# Fitting an antibody to a charged helical surface

How does an antibody grip a surface that is mostly polar? This site, on a DUF1987 domain-containing protein from an unclassified Pseudomonas, mixes charges, glutamine amides and a methionine across helices and loops. Polar groups give up water on binding and need suitable partners in return.

Target sequence: MENFYIEATATSPEVDFRFDQNLLAMKGESYPENAAAFYAPIVQQLREYLGSREDAQITANIALAYFNSSSTKMLFSIFDALDQAAQMGNRVEVNWYHDEEDETIFEFGEELKADFTAIIFNDHAIAS

Starting antibody Fv: VH: QVQLVQSGAEVKKPGASVKVSCKASGYTFTDSWMHWVRQAPGQRPEWMGWINPFSGKAKYSQKFQDRVNLTRDTSASTVFMELINLRFEDTAIYYCIRGKDIDPWGQGTLVTVSS VL: EIVLTQSPLSLPVTLGQPASISCRSSQDKADSDGYILRNWFQQRPGQSPRRLIYKESNRDSGVPDRFSGSGSGTDFTLRISRVEAEDIGVYYCMQLQKGPLTFGQGTRLEIK

Backbone model:
């Protein structure tokens, strides 16, 4: 399965899925005009990759400085896929990066952590 | 509302095969793995295997791996469990179960093997 | 590989009295190198199993608050604070680990 890359824009994050290294990354801001259209190929690639892995150690680094409500729904879909892969025997570690002063992003991370208990969720507050 | 609706009861002779369907609704079919278990009269549920409806990849318990086959039809949101070379001890209620937090169960399909 | 042992297997209870069902896993949760899910199910006569408790202690939607769950290490427990007539049935513990499901033997709850 080939690695998957999307270049960041002003309104959508960089997506860098290095499937050959079990390393997944998303970085930037997310408020695309059509969140479903932007995230559909991302979720499809992610589910194909995760379905092909057994006993793998997978790291996801998520560094979104901002995301809107429609992107929030897509993040739940991404975390659901990661959580199911963890339930089925993979070790899935998620690093959640946020500005230390951004309580909204921190609190959303706490919702994800509470909802998706099979992943290993690490919160990272960053000084800006 | 998430629902799993299974095909109706079957009566089979020893040596025959059976194919039970499980139609999913109320969620995105390919987003969750599907388990199959059976429950013989008076016995605990027994795990048979799972299928990933997205890829079609399946895994089976060692007990059943030679006789069970799990498939899916994504356009119909349906999983199928086929059990071949039926024996009297295969008489049981067969259940599909959505894998996400193991809920819900289908209503069950009674398969009776008799001569 | 994983074995769940329920105790007791038969549980006659007087209406209004408490009931407790324990389940012991052959796999210590602390020794696992992966995710373990532990649920409790109720099976009334002629029905499919119904989830009562998931993740050891979370009550499912619509389950009365007289049902509670707890667990640690190898043991997890279902408690009913006051048994009602509608609670008659068989109760199963379950553990998921790396895909396969394992069930306990079942506990038959009856009103004496």
């Amino acid at each position: 399965m080939e690695n998957f890359y999307i270049e960041a824009t002003a309104t959508s994050p960089e997506v860098d899925f290095r499937f050959d290294q079990n390393l997944l990354a998303m970085k930037g801001e997310s408020y695309p005009e059509n969140a479903a259209a932007f995230y559909a190929p991302i979720v499809q690639q992610l589910r194909e990759y995760l379905g092909s892995r057994e006993d793998a150690q997978i790291t996801a680094n998520i560094a979104l400085a901002y995301f809107n409500s429609s992107s929030t729904k897509m993040l739940f879909s991404i975390f659901d896929a990661l959580d199911q892969a963890a339930q089925m025997g993979n070790r899935v570690e998620v690093n959640w990066y946020h500005d230390e002063e951004d309580e909204t992003i921190f609190e959303f991370g706490e919702e994800l952590k509470a909802d998706f208990t099979a992943i290993i969720f690490n919160d990272h507050a960053i000084a800006s | 509302q998430v629902q799993l609706v299974q095909s109706g009861a079957e009566v089979k002779k020893p040596g025959a095969s059976v194919k039970v369907s499980c139609k999913a609704s109320g969620y995105t079919f390919t987003d969750s793995w599907m388990h199959w278990v059976r429950q013989a009269p008076g016995q605990r549920p027994e795990w048979m295997g799972w299928i990933n409806p997205f890829s079609g990849k399946a895994k089976y318990s060692q007990k059943f791996q030679d006789r069970v086959n799990l498939t899916r039809d994504t356009s119909a949101s349906t999983v199928f469990m086929e059990l071949i070379n039926l024996r009297f001890e295969d008489t049981a209620i067969y259940y599909c179960i959505r894998g996400k937090d193991i809920d819900p169960w289908g209503q069950g399909t009674l398969v009776t093997v008799s001569s | 590989e994983i074995v769940l042992t329920q105790s007791p297997l038969s549980l006659p209870v007087t209406l209004g009295q408490p009931a407790s069902i324990s389940c012991r896993s052959s796999q210590d949760k602390a020794d696992s190198d992966g995710y373990i899910l532990r649920n409790w199910f109720q099976q009334r006569p002629g029905q499919s199993p119904r989830r009562l408790i998931y993740k050891e202690s979370n009550r499912d939607s619509g389950v009365p608050d007289r049902f509670s769950g707890s667990g640690s290490g190898t043991d997890f427990t279902l408690r009913i604070s006051r048994v009602e007539a509608e609670d008659i049935g068989v109760y199963y513990c379950m553990q998921l680990q790396k895909g396969p499901l394992t069930f306990g033997q079942g506990t038959r709850l009856e009103i004496k």

All structures and binding outcomes here are computed, not measured. H: and L: mark the antibody's heavy and light chains, each numbered sequentially, and unprefixed residues belong to the target. Each trial edits the template, the best design so far.

## Trial 1: L:Leu96Pro

What does proline do in CDR-L3? Computed binding goes down sharply. Leucine only grazes Gln87, yet the variant cannot be placed reliably on the target. So light a contact hardly explains the loss, and proline's constrained backbone may distort the loop.

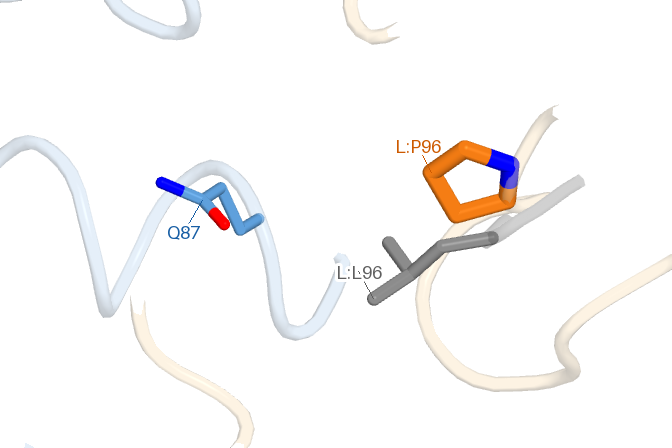
L:Leu96Pro beside Gln87, with the old side chain gray, the new one orange and target residues blue. The close-ups each come from a single predicted structure, whose polar contacts are dashed; the text goes by what most predictions agree on, which may be fewer bonds.

## Trial 2: H:Phe54Val and H:Asp101Glu

How does a smaller hydrophobe fare alongside a longer acid? The variant is predicted to bind much more weakly. In CDR-H2, phenylalanine lies against Gln44, Arg47 and Glu48, while valine misses Gln44. In CDR-H3, aspartate skims Gln87, while glutamate approaches the negatively charged Asp83. Lost packing and repulsion could both contribute.

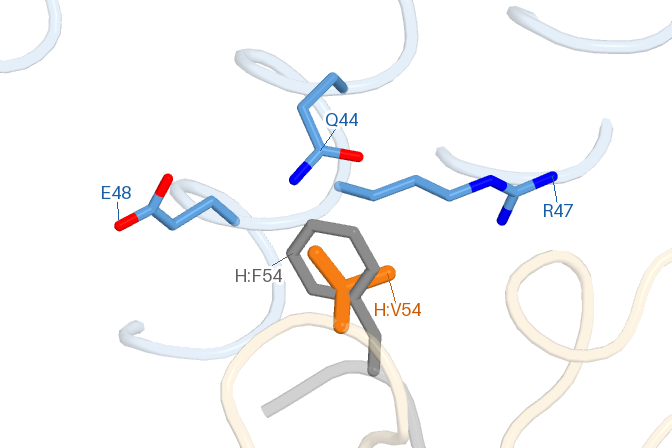
H:Phe54Val with Gln44, Arg47 and Glu48.

## Trial 3: H:Phe54Arg and L:Tyr35Leu

What if two aromatic rings are replaced together? The pair is computed to be strongly unfavorable. The phenylalanine's contacts and those of the CDR-L1 tyrosine, with Gln87, Thr117 and Ala118, give way to an uncertain pose. Neither edit can be blamed separately.

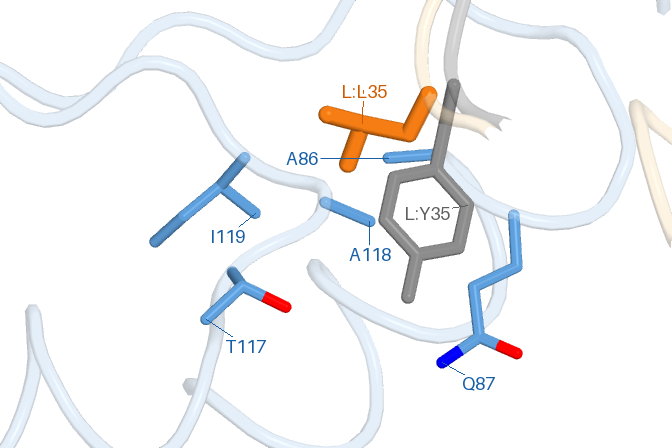
L:Tyr35Leu laid onto the template's pose, near Gln87, Thr117 and Ala118.

## Trial 4: H:Phe54Met and H:Ser55Asn

How do a flexible side chain and an amide suit CDR-H2? This variant is expected to be a stronger binder and becomes the template. Methionine retains only the Arg47 contact, but asparagine hydrogen-bonds to the Gly51 backbone, where serine had no lasting partner. H:Ser32 also bonds to Gln84, and H:Lys57 settles against Glu54. These additions may outweigh the lost packing.

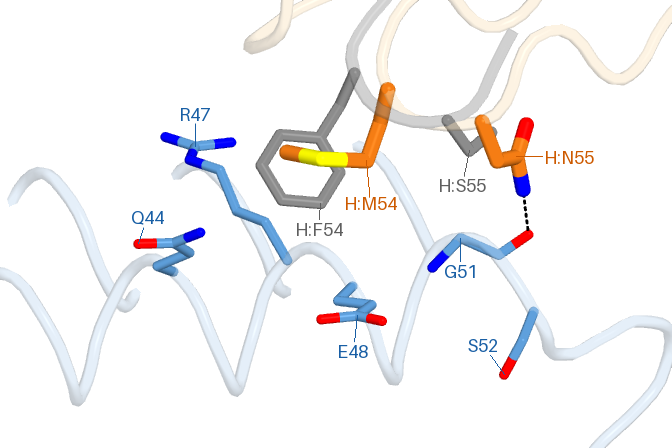
H:Phe54Met and H:Ser55Asn near Arg47 and Gly51.

## Trial 5: H:Ser32Gly, H:Gly99Leu and H:Asp101Asn

What follows from reshaping CDR-H1 and CDR-H3 together? Computed binding falls steeply. Leucine, unlike glycine, rests against Gln87 and Met88 and makes a backbone hydrogen bond to Gln87. However, H:Gly32 loses serine's bond to Gln84, and H:Asn101 loses aspartate's bond to Gln87. The pose shifts, and L:Tyr35 gives up its Gln87 contact and Thr117 bond. The new contacts apparently cannot offset this rearrangement.

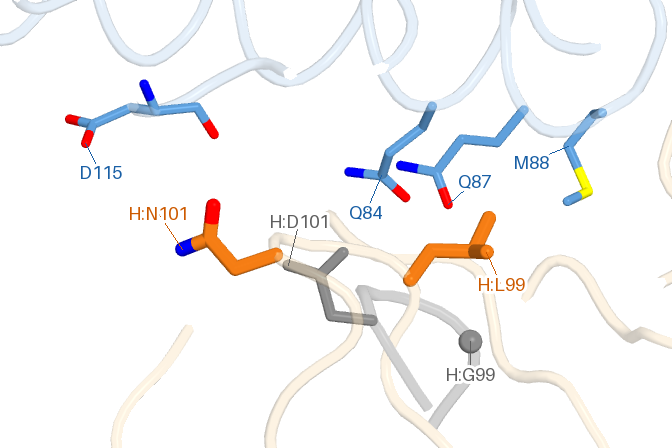
H:Gly99Leu and H:Asp101Asn with Gln84, Gln87, Met88 and Asp115.

## Trial 6: H:Trp33Tyr

What does a smaller ring do in CDR-H1? It is predicted to bind more tightly, and the edit carries forward. Tyrosine keeps tryptophan's contacts with Gln84 and Met88 and adds a backbone hydrogen bond to Gln84, perhaps because the loop seats more easily. L:Lys98 gains a salt bridge to Asp55, although the previous template's H:Ser32 and H:Asn55 bonds disappear.

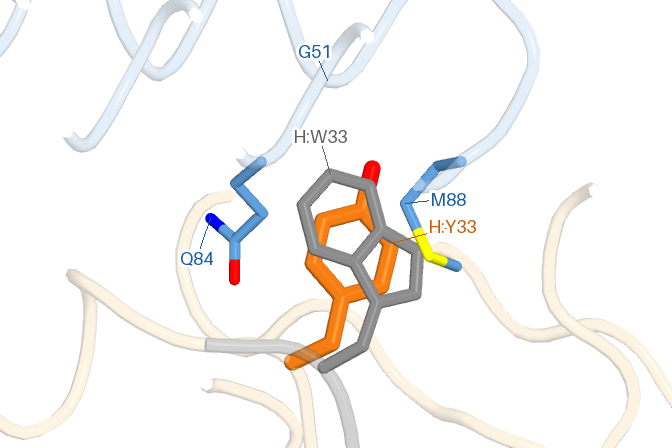
H:Trp33Tyr with Gly51, Gln84 and Met88.

## Trial 7: H:Met54Phe, H:Gly99Asn and L:Pro100Arg

What happens when a ring returns and both CDR3 loops change? Computed binding goes up, making this the template. Phenylalanine covers Gln44, Arg47 and Glu48, as methionine by now does too. Where glycine merely brushed Gln87, H:Asn99 hydrogen-bonds to Gln84 and Gln87 and touches Met88. Neither residue at L:100 holds a persistent contact.

Elsewhere, L:Gly99 bonds backbone to backbone with Gln87 and L:Lys55 meets Thr117, while H:Asp101 loses its Gln87 bond. An amide both donates and accepts hydrogen bonds, making asparagine a plausible contributor, but the credit cannot be divided.

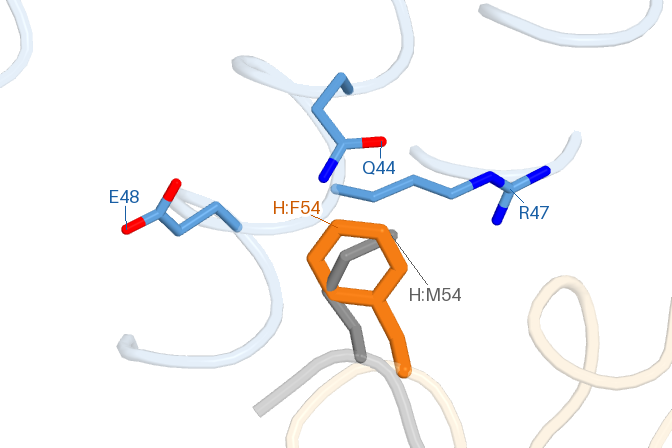
H:Met54Phe against Gln44, Arg47 and Glu48.

## Trial 8: H:Asn55Ser

Does the amide at H:55 matter now? Computed binding is essentially unchanged, so the template stays. Asparagine only skims Gly51 and Ser52, leaving little for serine to lose. H:Lys57 picks up a bond to the Gly51 backbone as H:Asn99 drops its bond to Gln84.

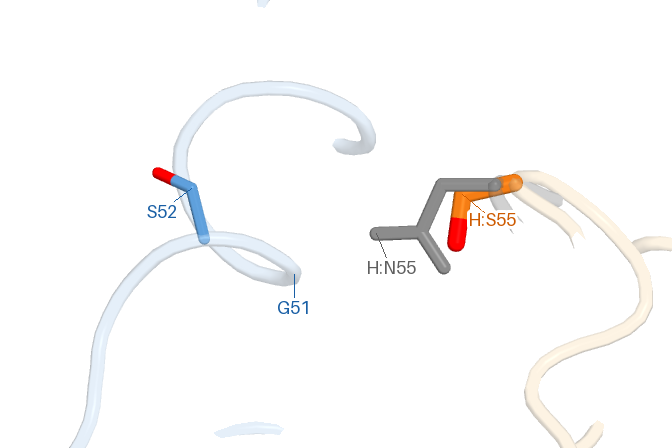
H:Asn55Ser near Gly51 and Ser52.

## Trial 9: L:Tyr35Arg and L:Gly99Tyr

What if the light chain loses one tyrosine and gains another? The result is expected to be a weaker binder. Arginine trades contacts with Gln87, Thr117 and Ala118 for Ala86 and a bond to the Asn90 backbone. L:Tyr99 preserves glycine's backbone bond to Gln87 and adds Met88, but L:Lys55 leaves Thr117 and L:Lys98 leaves Gly89. Releasing the Thr117 loop may be the main cost.

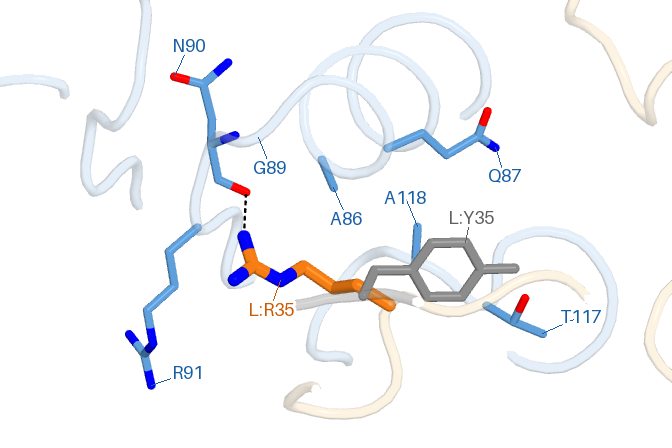
L:Tyr35Arg among Ala86, Gln87, Asn90, Thr117 and Ala118.

## Trial 10: H:Asp31Trp, H:Phe54Leu and H:Lys100Asn

How does trading charges for neutral side chains play out? Predicted binding holds about level, and the template stands. Tryptophan forfeits aspartate's salt bridge to Arg47 but lies against Val43, Arg47 and Ser77, keeping the backbone bonds to Arg47 and Gln84. Leucine lets go of Gln44, and asparagine turns lysine's salt bridge with Asp80 into a hydrogen bond. Added packing may balance the lost charge pairs.

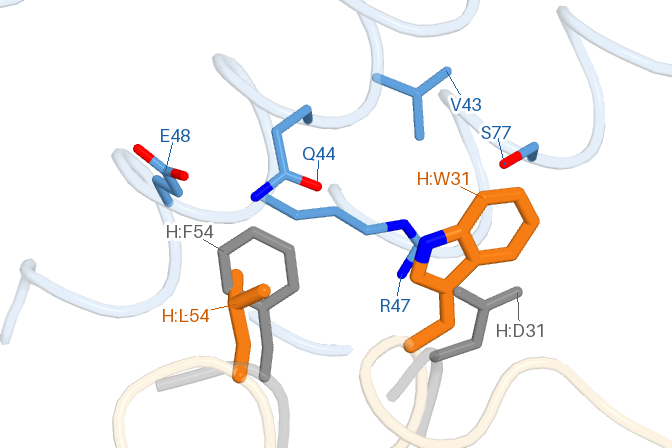
H:Asp31Trp and H:Phe54Leu with Val43, Gln44, Arg47, Glu48 and Ser77.

## Trial 11: H:Tyr33Trp, H:Asn55Ser and H:Asn99Gly

What does restoring these starting residues do? The reversal is computed to be unfavorable. Tryptophan touches Gln84, Gln87 and Met88 but lacks tyrosine's backbone bond, while glycine loses asparagine's glutamine bonds and Met88 contact. Serine again finds no partner. Since that edit alone made little difference, H:33 and H:99 are the likelier causes.

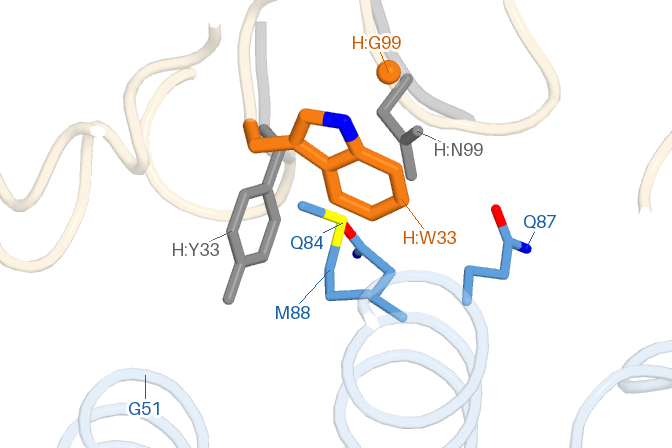
H:Tyr33Trp and H:Asn99Gly near Gln84, Gln87 and Met88.

## Trial 12: H:Tyr33Arg

How does a positive charge compare with a ring here? The variant is predicted to bind more weakly. Arginine still reaches Met88 but loses both the packing and the backbone bond at Gln84. H:Asn99 also releases Gln84 and Met88, and H:Asp31 loses its backbone bond to Arg47, suggesting that tyrosine helps position its neighbors.

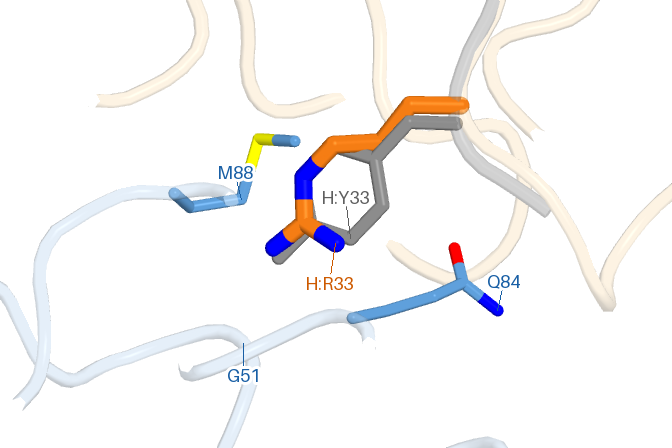
H:Tyr33Arg with Gly51, Gln84 and Met88.

## Trial 13: H:Phe54Lys, L:Tyr35His and L:Leu96His

What do a lysine and two histidines bring? Computed binding scarcely moves, and the edits are not kept. Lysine leaves Arg47 but bonds to Gln44 and stays against Glu48. L:His35 loses tyrosine's Gln87 contact yet keeps the Thr117 bond and Ala118 contact, while L:His96 meets Gln87 as leucine did. The backbone bond to Gln87 passes from L:Gly99 to L:Lys98. These replacements seem to fill similar roles.

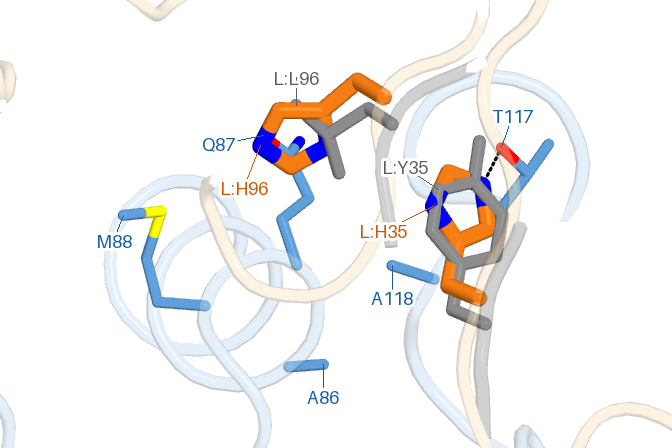
L:Tyr35His and L:Leu96His near Gln87, Thr117 and Ala118.

## Trial 14: H:Ser32Asn

What does a longer polar side chain do at H:32? The edit is computed to be roughly neutral and is set aside. Both residues only graze Gln84. H:Asn99 loses its bond to that glutamine, apparently at little cost.

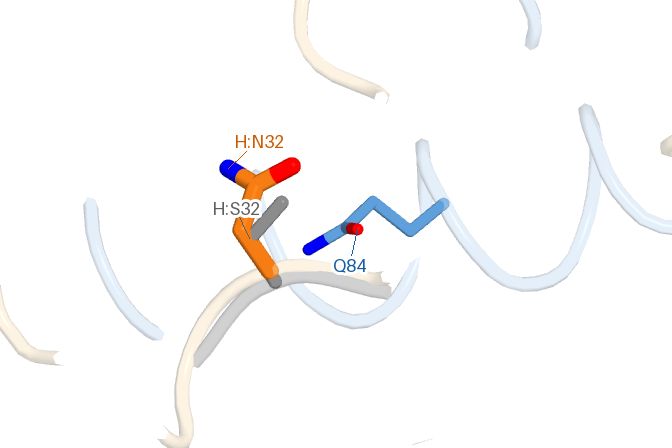
H:Ser32Asn beside Gln84.

## What this target wants

The best design comes from trial 7 and is predicted to bind far more tightly than the start, in a confidently modelled pose. It carries H:Trp33Tyr, H:Ser55Asn, H:Gly99Asn and L:Pro100Arg, with H:Phe54 restored.

Final sequence: VH: QVQLVQSGAEVKKPGASVKVSCKASGYTFTDSYMHWVRQAPGQRPEWMGWINPFNGKAKYSQKFQDRVNLTRDTSASTVFMELINLRFEDTAIYYCIRNKDIDPWGQGTLVTVSS VL: EIVLTQSPLSLPVTLGQPASISCRSSQDKADSDGYILRNWFQQRPGQSPRRLIYKESNRDSGVPDRFSGSGSGTDFTLRISRVEAEDIGVYYCMQLQKGRLTFGQGTRLEIK

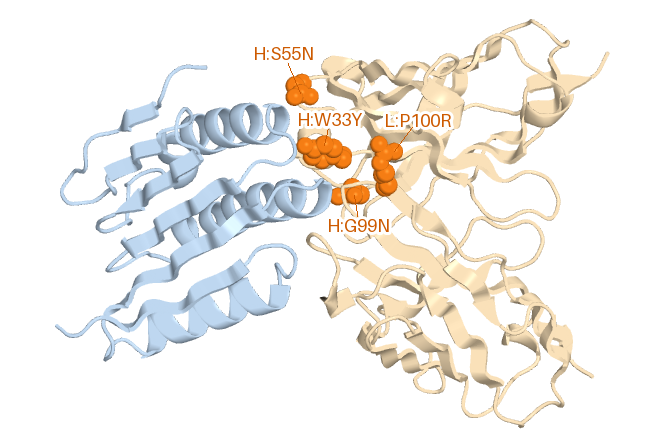
The final complex, with the target pale blue, the antibody pale orange and side chains that differ from the start as orange spheres.

Around Gln84, Gln87 and Met88, the predictions favor packing combined with hydrogen bonding. Tyrosine at H:33 has the clearest support, outperforming tryptophan and arginine. The favored design adds a small amide at H:99, H:Trp50 against Met88, and a CDR-L3 backbone bond to Gln87. At L:35, a ring that can bond to Thr117, tyrosine or histidine, appears suitable.

At the edges, H:Phe54 covers Gln44, Arg47 and Glu48, though methionine, leucine and lysine are tolerated in some combinations. H:Asp31 pairs with Arg47, H:Lys57 and H:Lys59 with Glu54, and H:Lys100 with Asp80, but the H:31 and H:100 charges appear replaceable when other contacts compensate.

The predictions argue against proline at L:96 and arginine at H:33. Less firmly, because these edits came with others, they discourage an acid reaching toward Asp83, leucine at H:99, valine or arginine at H:54, and leucine or arginine at L:35.